Design review: a helical minibinder on the N-terminal helices of an Acidobacteriota acetyltransferase

The surface covered here is a patch of helices and neighbouring loops, studded with arginines, with glutamates among them and small hydrophobic spots between the charges. It belongs to an acetyltransferase of the isoleucine patch superfamily from Acidobacteriota. The binder is a minibinder of three helices. Structures and outcomes alike are computed: every effect comes from a structure prediction model's view of the interface, and no experiment has confirmed any of it.

Target sequence: MTTAVQEPHQDTQSTIEIPRPMPEAEAIYRRWVAHLHAEFSRNTTCVRRSEIVRDELHMLLLGRPHGGRMNAALISELPMSVLAESIDPRNVTLPAEMEEDLDRDRFNPIKPLIWFWRGFDRTVLGQNLWLGLRFRSMLGHHIFAGLGTGVRFYRDVVFERGYTLTFADNTIIRPGTRINDREPLNLSGTVS
Starting binder sequence: MTYDRNLDRLVFRLSPESRAAFFAAVRRILDPAYGDESIEANVRVSEQITAALLRLLREDARR

Computed backbone of the complex, before any changes:
């Protein structure tokens, strides 16, 4: 059993309030995250989750064409085939898949969500603090072995397996944290 | 997915009066949820927002 070192004081473990976006934006963000949560709750197989993630990443990375100046010639010049194949989690090899001791039955259903997490963080949305915390917490609900209340994942957090991780209530994973999760690991407090 | 995004865009098709009513409703829905970061609260809030939008779209269409 591995216990993460909890260095911060008890007072620093409490959730710090995140400044709210404008109500109009918050409504849009909340509806999007709730929709994805429902989709991943209803669809638990690698195939179905890959299709959902493919479609969402297509929207996030390729955007909506500008109607007045986007035309077929401009769109045809994008490296769409390489990107289009790579946004489908079924066409992606993640580093954990190189490891012979990976539990593939536990990994395969969450692999699309790990890819989604990484793709999200590569967009400007990953830098949107309020949205990013809710998006990653929603994905974490479906990825991790256990996820407490009030857990925060800041941008650029790296983990490989996901199914080995359990997070205590109010755990904070600071930006850029790299988690070695080859073996089961329980995390608490502020991690960096 | 695309269907939900289309609902967000329909806010701009509301009459000025209905759009103001929608944002007032959103503020009322969001105020009790402030500080509750749970997924369950988010689902409930999202359902309430969607219902408010659909109601106001129907009211505008009857004119």
């Amino acid at each position: 059993m591995t216990t993460a070192v909890q260095e911060p004081h008890q007072d620093t473990q409490s959730t710090i309030e995140i400044p709210r976006p404008m109500p109009e934006a918050e409504a849009i963000y909340r509806r999007w995250v709730a929709h994805l949560h429902a989709e991943f709750s209803r669809n638990t197989t690698c195939v179905r989750r890959s299709e959902i993630v493919r479609d969402e990443l297509h929207m996030l990375l390729l955007g909506r064409p500008h109607g007045g100046r986007m035309n077929a010639a401009l769109i045809s010049e994008l490296p769409m085939s390489v990107l289009a194949e790579s946004i489908d989690p079924r066409n992606v090899t993640l580093p954990a898949e190189m490891e012979e001791d990976l539990d593939r039955d536990r990994f395969n259903p969450i692999k699309p969500l790990i890819w989604f997490w990484r793709g999200f963080d590569r967009t400007v949305l990953g830098q949107n603090l309020w949205l990013g915390l809710r998006f990653r917490s929603m994905l974490g609900h479906h990825i991790f072995a256990g996820l407490g209340t009030g857990v925060r994942f800041y941008r650029d957090v790296v983990f490989e397996r996901g199914y080995t991780l359990t997070f205590a209530d109010n755990t904070i994973i600071r930006p850029g944290t790299r988690i070695n999760d080859r073996e089961p690991l329980n995390l608490s407090g502020t991690v960096s | 997915m695309t269907y939900d995004r289309n609902l967000d865009r329909l806010v701009f098709r509301l009459s000025p009066e209905s759009r103001a009513a929608f944002f007032a409703a959103v503020r009322r829905i969001l105020d009790p949820a402030y500080g509750d970061e749970s997924i369950e609260a988010n689902v409930r809030v999202s359902e309430q927002i969607t219902a408010a939008l659909l109601r106001l779209l129907r009211e505008d269409a009857r004119r």

In the starting model, the binder's helix 1 places Arg5 in a salt bridge with target Glu56 and Asp8 in another with target Arg31. Helix 2 lays Val26, Arg27 and Leu30 against target Pro23, with Phe23 on target Glu24. Helix 3 sets Asn42 on target Arg30 and Ile49 on target Ala27 and Arg31. Each candidate below is compared with the incumbent, the best design so far.

1. The first candidate carries D4Y, in the loop before helix 1, and A33E, at the end of helix 2. Seemingly, its predicted affinity for the target is about the same as the incumbent's, so the starting design stays. Binder Asp4 only grazes target Arg31, whereas Tyr4 stacks against target Trp32 and hydrogen-bonds to target Glu56. Ala33 has no steady contact, and Glu33 comes only loosely near target Arg20 and Arg30. Elsewhere, Asp8 loses its packing on target Ile28, which may offset what the tyrosine gains.

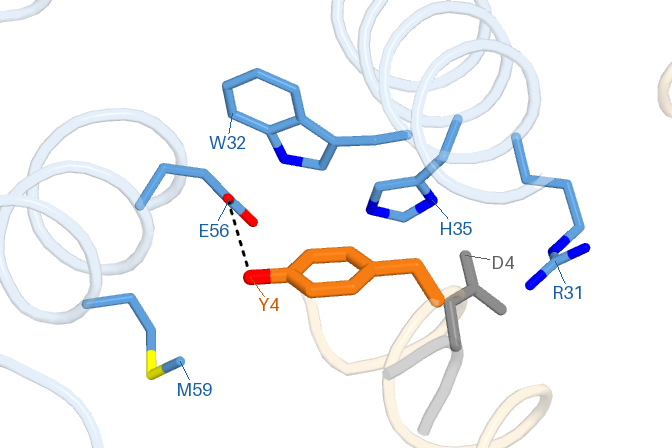
Close-up of D4Y, with the old side chain gray, the new one orange and target residues Arg31, Trp32, His35, Glu56 and Met59 blue. These views use one predicted model apiece and draw its polar contacts as dashes; the text goes by what most predictions agree on, which may be fewer bonds.

2. The next candidate combines Y34R, in the loop after helix 2, with N42D and I49V on helix 3. Judged against the incumbent, the trio is predicted to confer improved binding to the target, and it becomes the new incumbent. Asn42 hydrogen-bonds to target Arg30; Asp42 keeps the packing and adds a salt bridge, a plausible benefit of placing negative charge beside an arginine. Val49 still packs on target Ala27 and Arg31. Arg34, however, replaces a tyrosine that packed on target Arg20 and sets like charge near it. The three swaps are not separated, so none earns the credit alone.

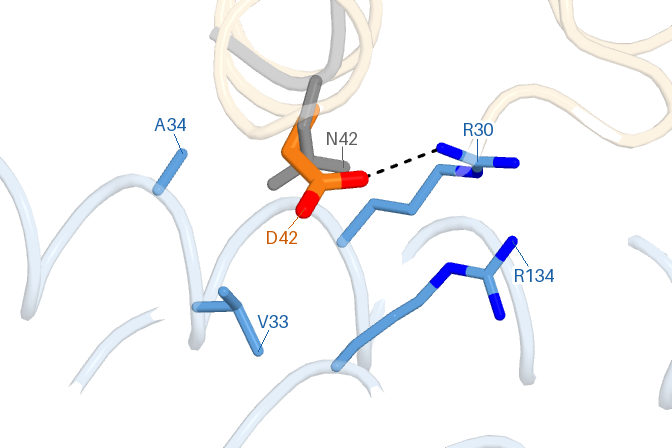
Close-up of N42D beside target residues Arg30, Val33, Ala34 and Arg134.

3. This candidate brings R5L and D8T on helix 1 together with V49N on helix 3. Scoring the three swaps suggests much poorer predicted binding to the target, and the incumbent is kept. In the incumbent, Arg5 pairs with target Glu56, Asp8 pairs with target Arg31 and packs on target Ile28, and Val49 rests on target Ala27 and Arg31. The model finds no trustworthy placement for the variant, so its new contacts cannot be read. Losing two charged partners at once probably contributes.

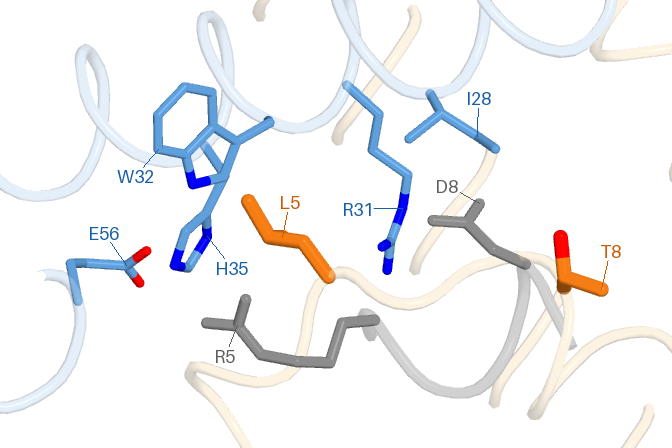
Close-up of R5L and D8T near target residues Ile28, Arg31, Trp32, His35 and Glu56.

4. Here the swaps are L30V, on helix 2, and E37D, in the loop before helix 3. Carrying them, the binder forms a predicted interaction with the target that is weaker than the incumbent's, and neither is retained. Leu30 packs on target Pro23 and Glu26; the shorter Val30 touches Glu26 and Ala27 instead, while its backbone hydrogen bond to target Arg20 survives. Glu37 pairs with target Arg152, but Asp37 pairs with target Arg134. The reduced bulk at 30 may cost contact with Pro23, though the pair leaves the blame unassigned.

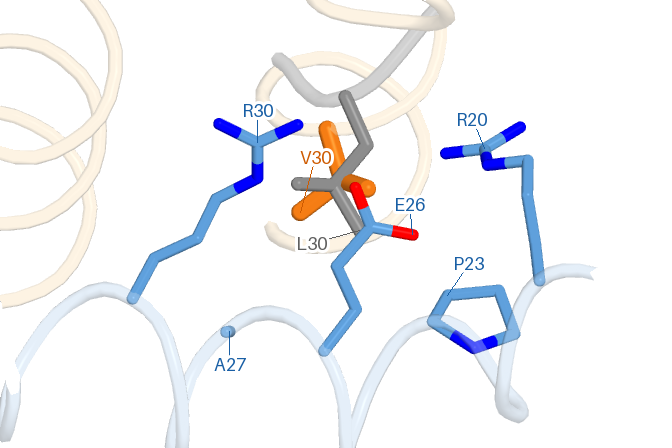
Close-up of L30V with target residues Arg20, Pro23, Glu26, Ala27 and Arg30.

5. The candidate now combines E37M with two helix 3 swaps, V43S and V49Y. Seemingly, its predicted affinity for the target is lower than the incumbent's, which therefore remains. Glu37's salt bridge with target Arg152 disappears, and Met37 makes only loose contact around target Arg134, Gly150 and Val151. Position 43 stays at the fringe near target Ala34 either way. Tyr49 still packs on target Ala27 and Arg31, but nearby Thr50 loses its hydrogen bond to Arg31. An uncharged methionine cannot replace the salt bridge, which is one likely cost.

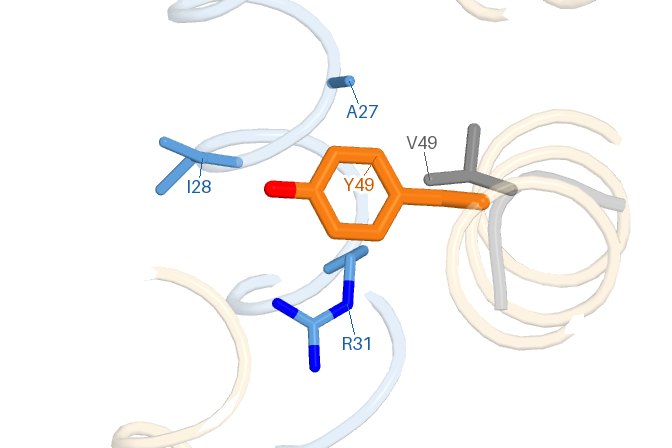
Close-up of V49Y near target residues Ala27, Ile28 and Arg31.

6. The following candidate pairs E37K with A41V, near the start of helix 3. Judged against the incumbent, the two swaps are predicted to confer greatly diminished binding to the target, and they are dropped. Glu37 bridges to target Arg152, whereas Lys37 puts positive charge beside that same arginine, so repulsion is a reasonable suspect. Residue 41 lies loosely near target Arg30 before and after. The backbone hydrogen bond from Asp36 to Arg30 is also lost, and A41V may share in the damage.

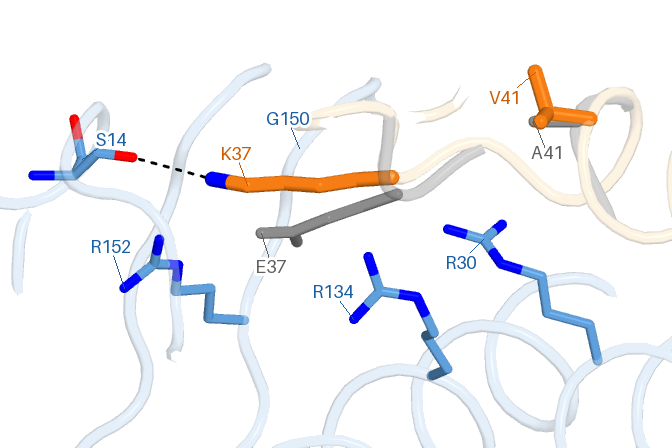
Close-up of E37K and A41V with target residues Ser14, Arg30, Arg134, Gly150 and Arg152.

7. Two neighbours on helix 2 change next, F22Y and F23L. Scoring them together suggests better predicted binding to the target, and both carry forward in a new incumbent. Residue 22 has no steady target contact as phenylalanine or tyrosine. Residue 23 packs on target Glu24 in both forms, and binder Arg34 now also packs on target Arg20. These contacts hardly account for the gain, and the model does not show which swap matters.

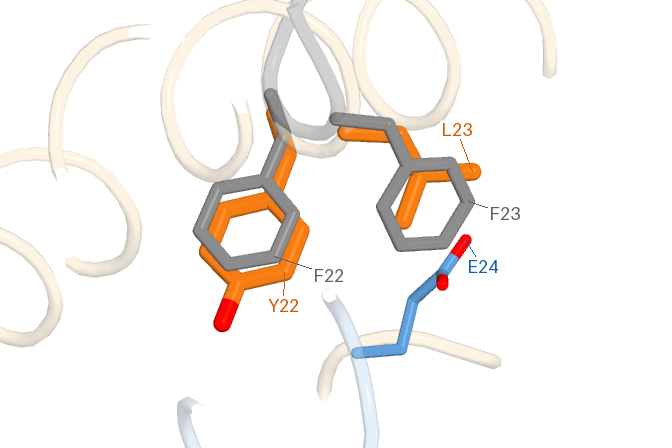
Close-up of F22Y and F23L beside target residue Glu24.

8. This candidate has R5P on helix 1 and E37D in the loop before helix 3. Carrying both, the binder forms a predicted interaction with the target that is weaker than the incumbent's, so the incumbent stands. Arg5 loses its salt bridge with target Glu56, because proline has no charge to offer, and Pro5 makes no steady contact. Asp37 again pairs with target Arg134 rather than Arg152. The missing charge at 5 is a sensible suspect, but E37D is not excluded.

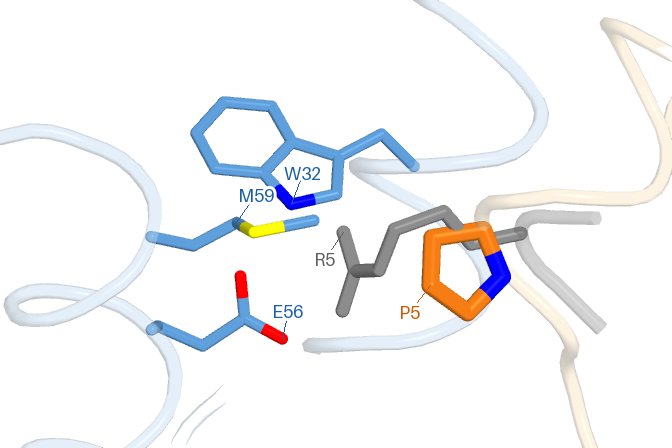
Close-up of R5P near target residues Trp32, Glu56 and Met59.

9. Now L23I, on helix 2, is joined by D36I, in the loop before helix 3. Seemingly, this candidate's predicted affinity for the target is much lower than the incumbent's, and nothing is carried over. Ile23 still packs on target Glu24, and residue 36 keeps its backbone hydrogen bond to target Arg134. The only listed loss is Ala33's backbone hydrogen bond to target Arg30. That seems too little to explain so large a drop, though removing Asp36's negative charge near these arginines may hurt.

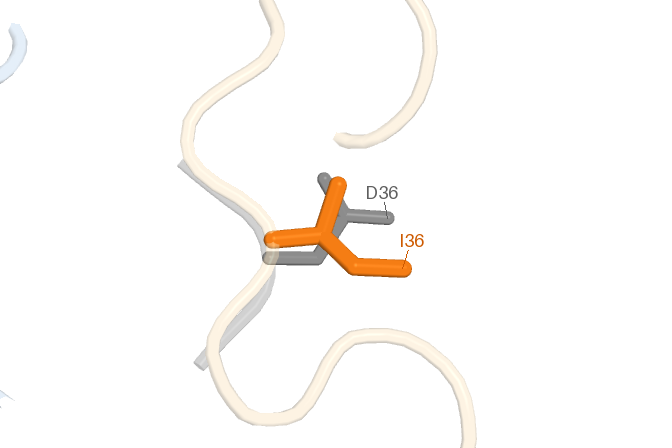
Close-up of D36I, where no target residue lies close enough to be drawn.

10. Helix 2 changes again, through R27I and D31E. Judged against the incumbent, the pair is predicted to confer improved binding to the target, and the design carrying it takes over as incumbent. Both Arg27 and Ile27 pack on target Pro23, and the hydrophobic isoleucine may suit that proline better. Residue 31 has no steady contact in either form. Elsewhere, binder Arg19 gains a salt bridge with target Glu24 and Ile39 packs on target Met138, while Asp42 gives up a salt bridge with target Arg134.

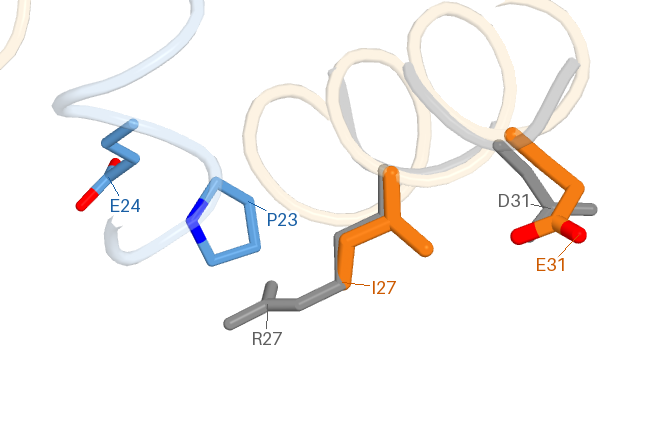
Close-up of R27I and D31E with target residues Pro23 and Glu24.

11. The candidate here holds A33L, at the end of helix 2, and E37A, in the following loop. Scoring the pair suggests poorer predicted binding to the target, and the incumbent is unchanged. Ala33's backbone hydrogen bond to target Arg30 gives way to loose contact between Leu33 and target Arg20 and Arg30. Glu37's salt bridge with target Arg152 also goes, since Ala37 has no charge and only brushes target Arg134. Either loss could matter.

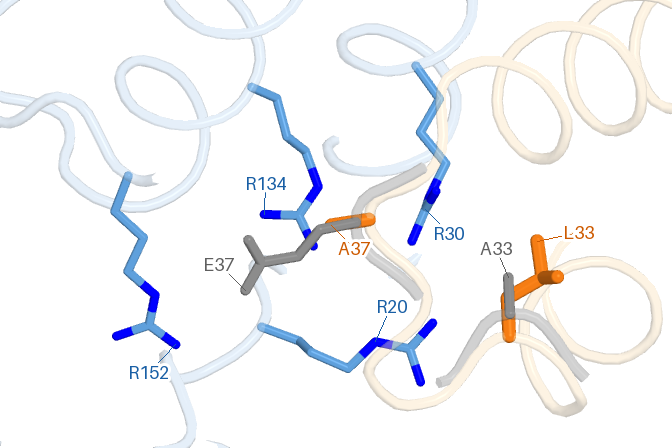
Close-up of A33L and E37A near target residues Arg20, Arg30, Arg134 and Arg152.

12. Next come V11I, on helix 1, and R34K, in the loop after helix 2. Carrying them, the binder forms a predicted interaction with the target that roughly matches the incumbent's, which is kept. Val11 only skims target Glu24, and Ile11 has no steady contact. Arg34 bridges to target Glu17 and packs on target Arg20 despite the like charge; Lys34 retains the packing but not the bridge. The shared positive charge may be why the exchange is tolerated.

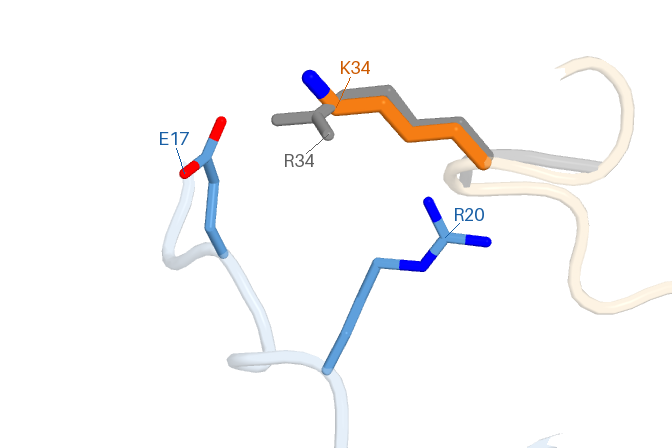
Close-up of R34K with target residues Glu17 and Arg20.

13. This candidate joins D8G, on helix 1, to D36W, in the loop before helix 3. Seemingly, its predicted affinity for the target is far lower than the incumbent's, and both swaps are set aside. Gly8 abandons Asp8's salt bridge with target Arg31 and its packing on target Ile28. Trp36 gains broad packing, including on target Trp130 and Leu133, yet Glu37 loses its bridge to target Arg152. The added aromatic contact apparently does not repay the lost charge pairs.

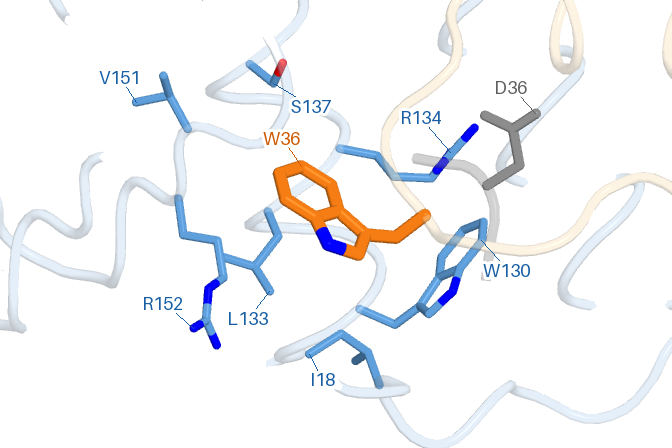
Close-up of D36W, the old binder laid onto the new pose, with target residues Ile18, Trp130, Leu133, Arg134, Ser137, Val151 and Arg152.

14. Two positive charges arrive in the next candidate: Y3R, in the loop before helix 1, and V49K, on helix 3. Judged against the incumbent, they are predicted to confer severely diminished binding to the target, and the incumbent holds. Tyr3 packs on target Arg31, Trp32 and His35, and Val49 on target Ala27 and Arg31. The variant's placement is too uncertain to read. Both swaps would bring positive charge towards Arg31, so repulsion is a fair inference.

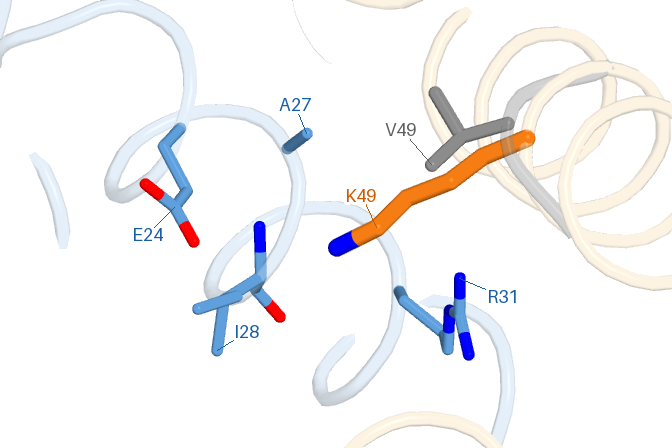
Close-up of V49K near target residues Glu24, Ala27, Ile28 and Arg31.

15. On helix 3, A41V returns, this time beside V45M. Scoring this candidate suggests far poorer predicted binding to the target, and the incumbent stays in place. Ala41 sits loosely near target Arg30, and Val45 packs on that residue. No reliable pose emerges for the variant, so the contacts offer no explanation; the added bulk of both side chains may be hard to fit.

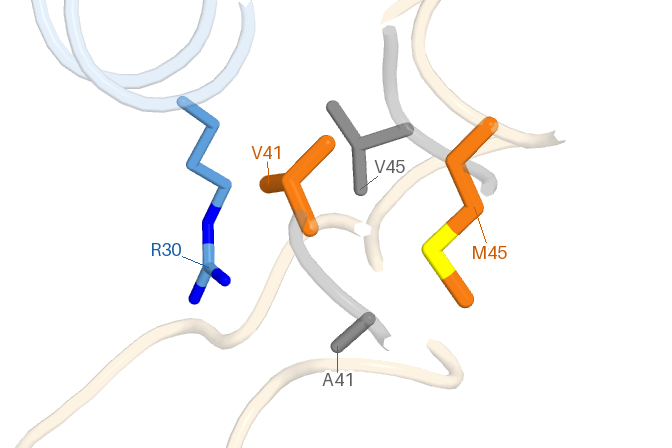
Close-up of A41V and V45M, the variant laid onto the earlier design's pose, with target residue Arg30.

16. The candidate here combines L30K, on helix 2, with V43R, on helix 3. Carrying them, the binder forms a predicted interaction with the target that is much weaker than the incumbent's, and neither is adopted. Leu30 packs on target Pro23 and Glu26, and Val43 lies loosely near target Ala34. The variant has no dependable pose. Replacing hydrophobic Leu30 with a charged lysine beside Pro23 probably hurts, but V43R may contribute.

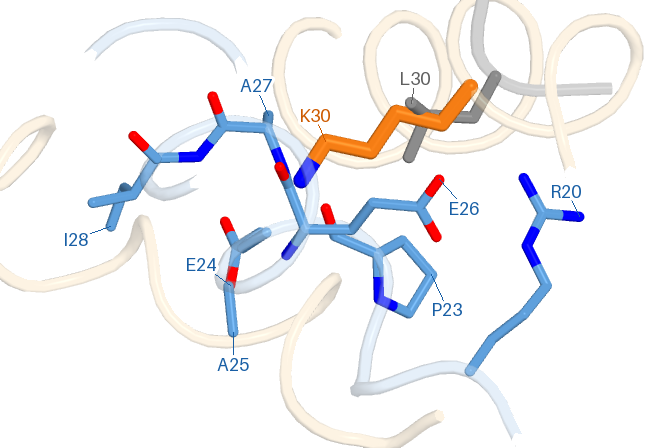
Close-up of L30K, the variant laid onto the earlier design's pose, with target residues Arg20, Pro23, Glu24, Ala25, Glu26, Ala27 and Ile28.

The best design overall is the incumbent that emerged from candidate 10. It carries Y34R, N42D, I49V, F22Y, F23L, R27I and D31E, and is predicted to bind far better than the start.

Final binder sequence: MTYDRNLDRLVFRLSPESRAAYLAAVIRILEPARGDESIEADVRVSEQVTAALLRLLREDARR

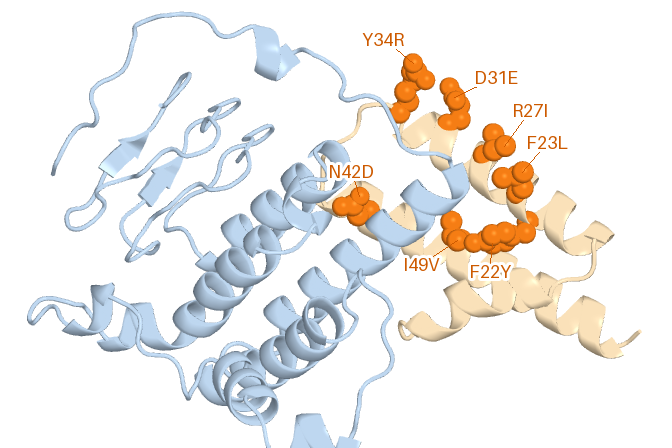
The whole final complex, target pale blue and binder pale orange, with side chains that differ from the start shown as orange spheres.

What this target wants, as far as the predictions favor anything, is charge matched to charge around a modest hydrophobic core. Facing its arginines, the binder does best with acids: Asp8 towards Arg31, Asp42 towards Arg30 and Glu37 towards Arg152. Every replacement tried at 37 sits in a weaker candidate, even aspartate, though always with a companion swap. Asp36 also looks worth keeping, since isoleucine and tryptophan there both accompany large losses. Arg5 answers Glu56, and neither leucine nor proline replaces it in the sets tried.

Between the charges, the predictions favor hydrophobic side chains of fitted size: Leu30 and Ile27 on Pro23, and Val49 on Ala27 and Arg31. Polar, charged or aromatic replacements at 49 all fall in weaker sets. Leu23 belongs to an improved pair, but its own share is unknown. Position 34 seems to accept either arginine or lysine.

The things to avoid are extra positive charge near Arg31 or Arg152, and valine at 41, which appears in two much weaker candidates. Because swaps were always tested in groups, trying them singly would be the most useful next step.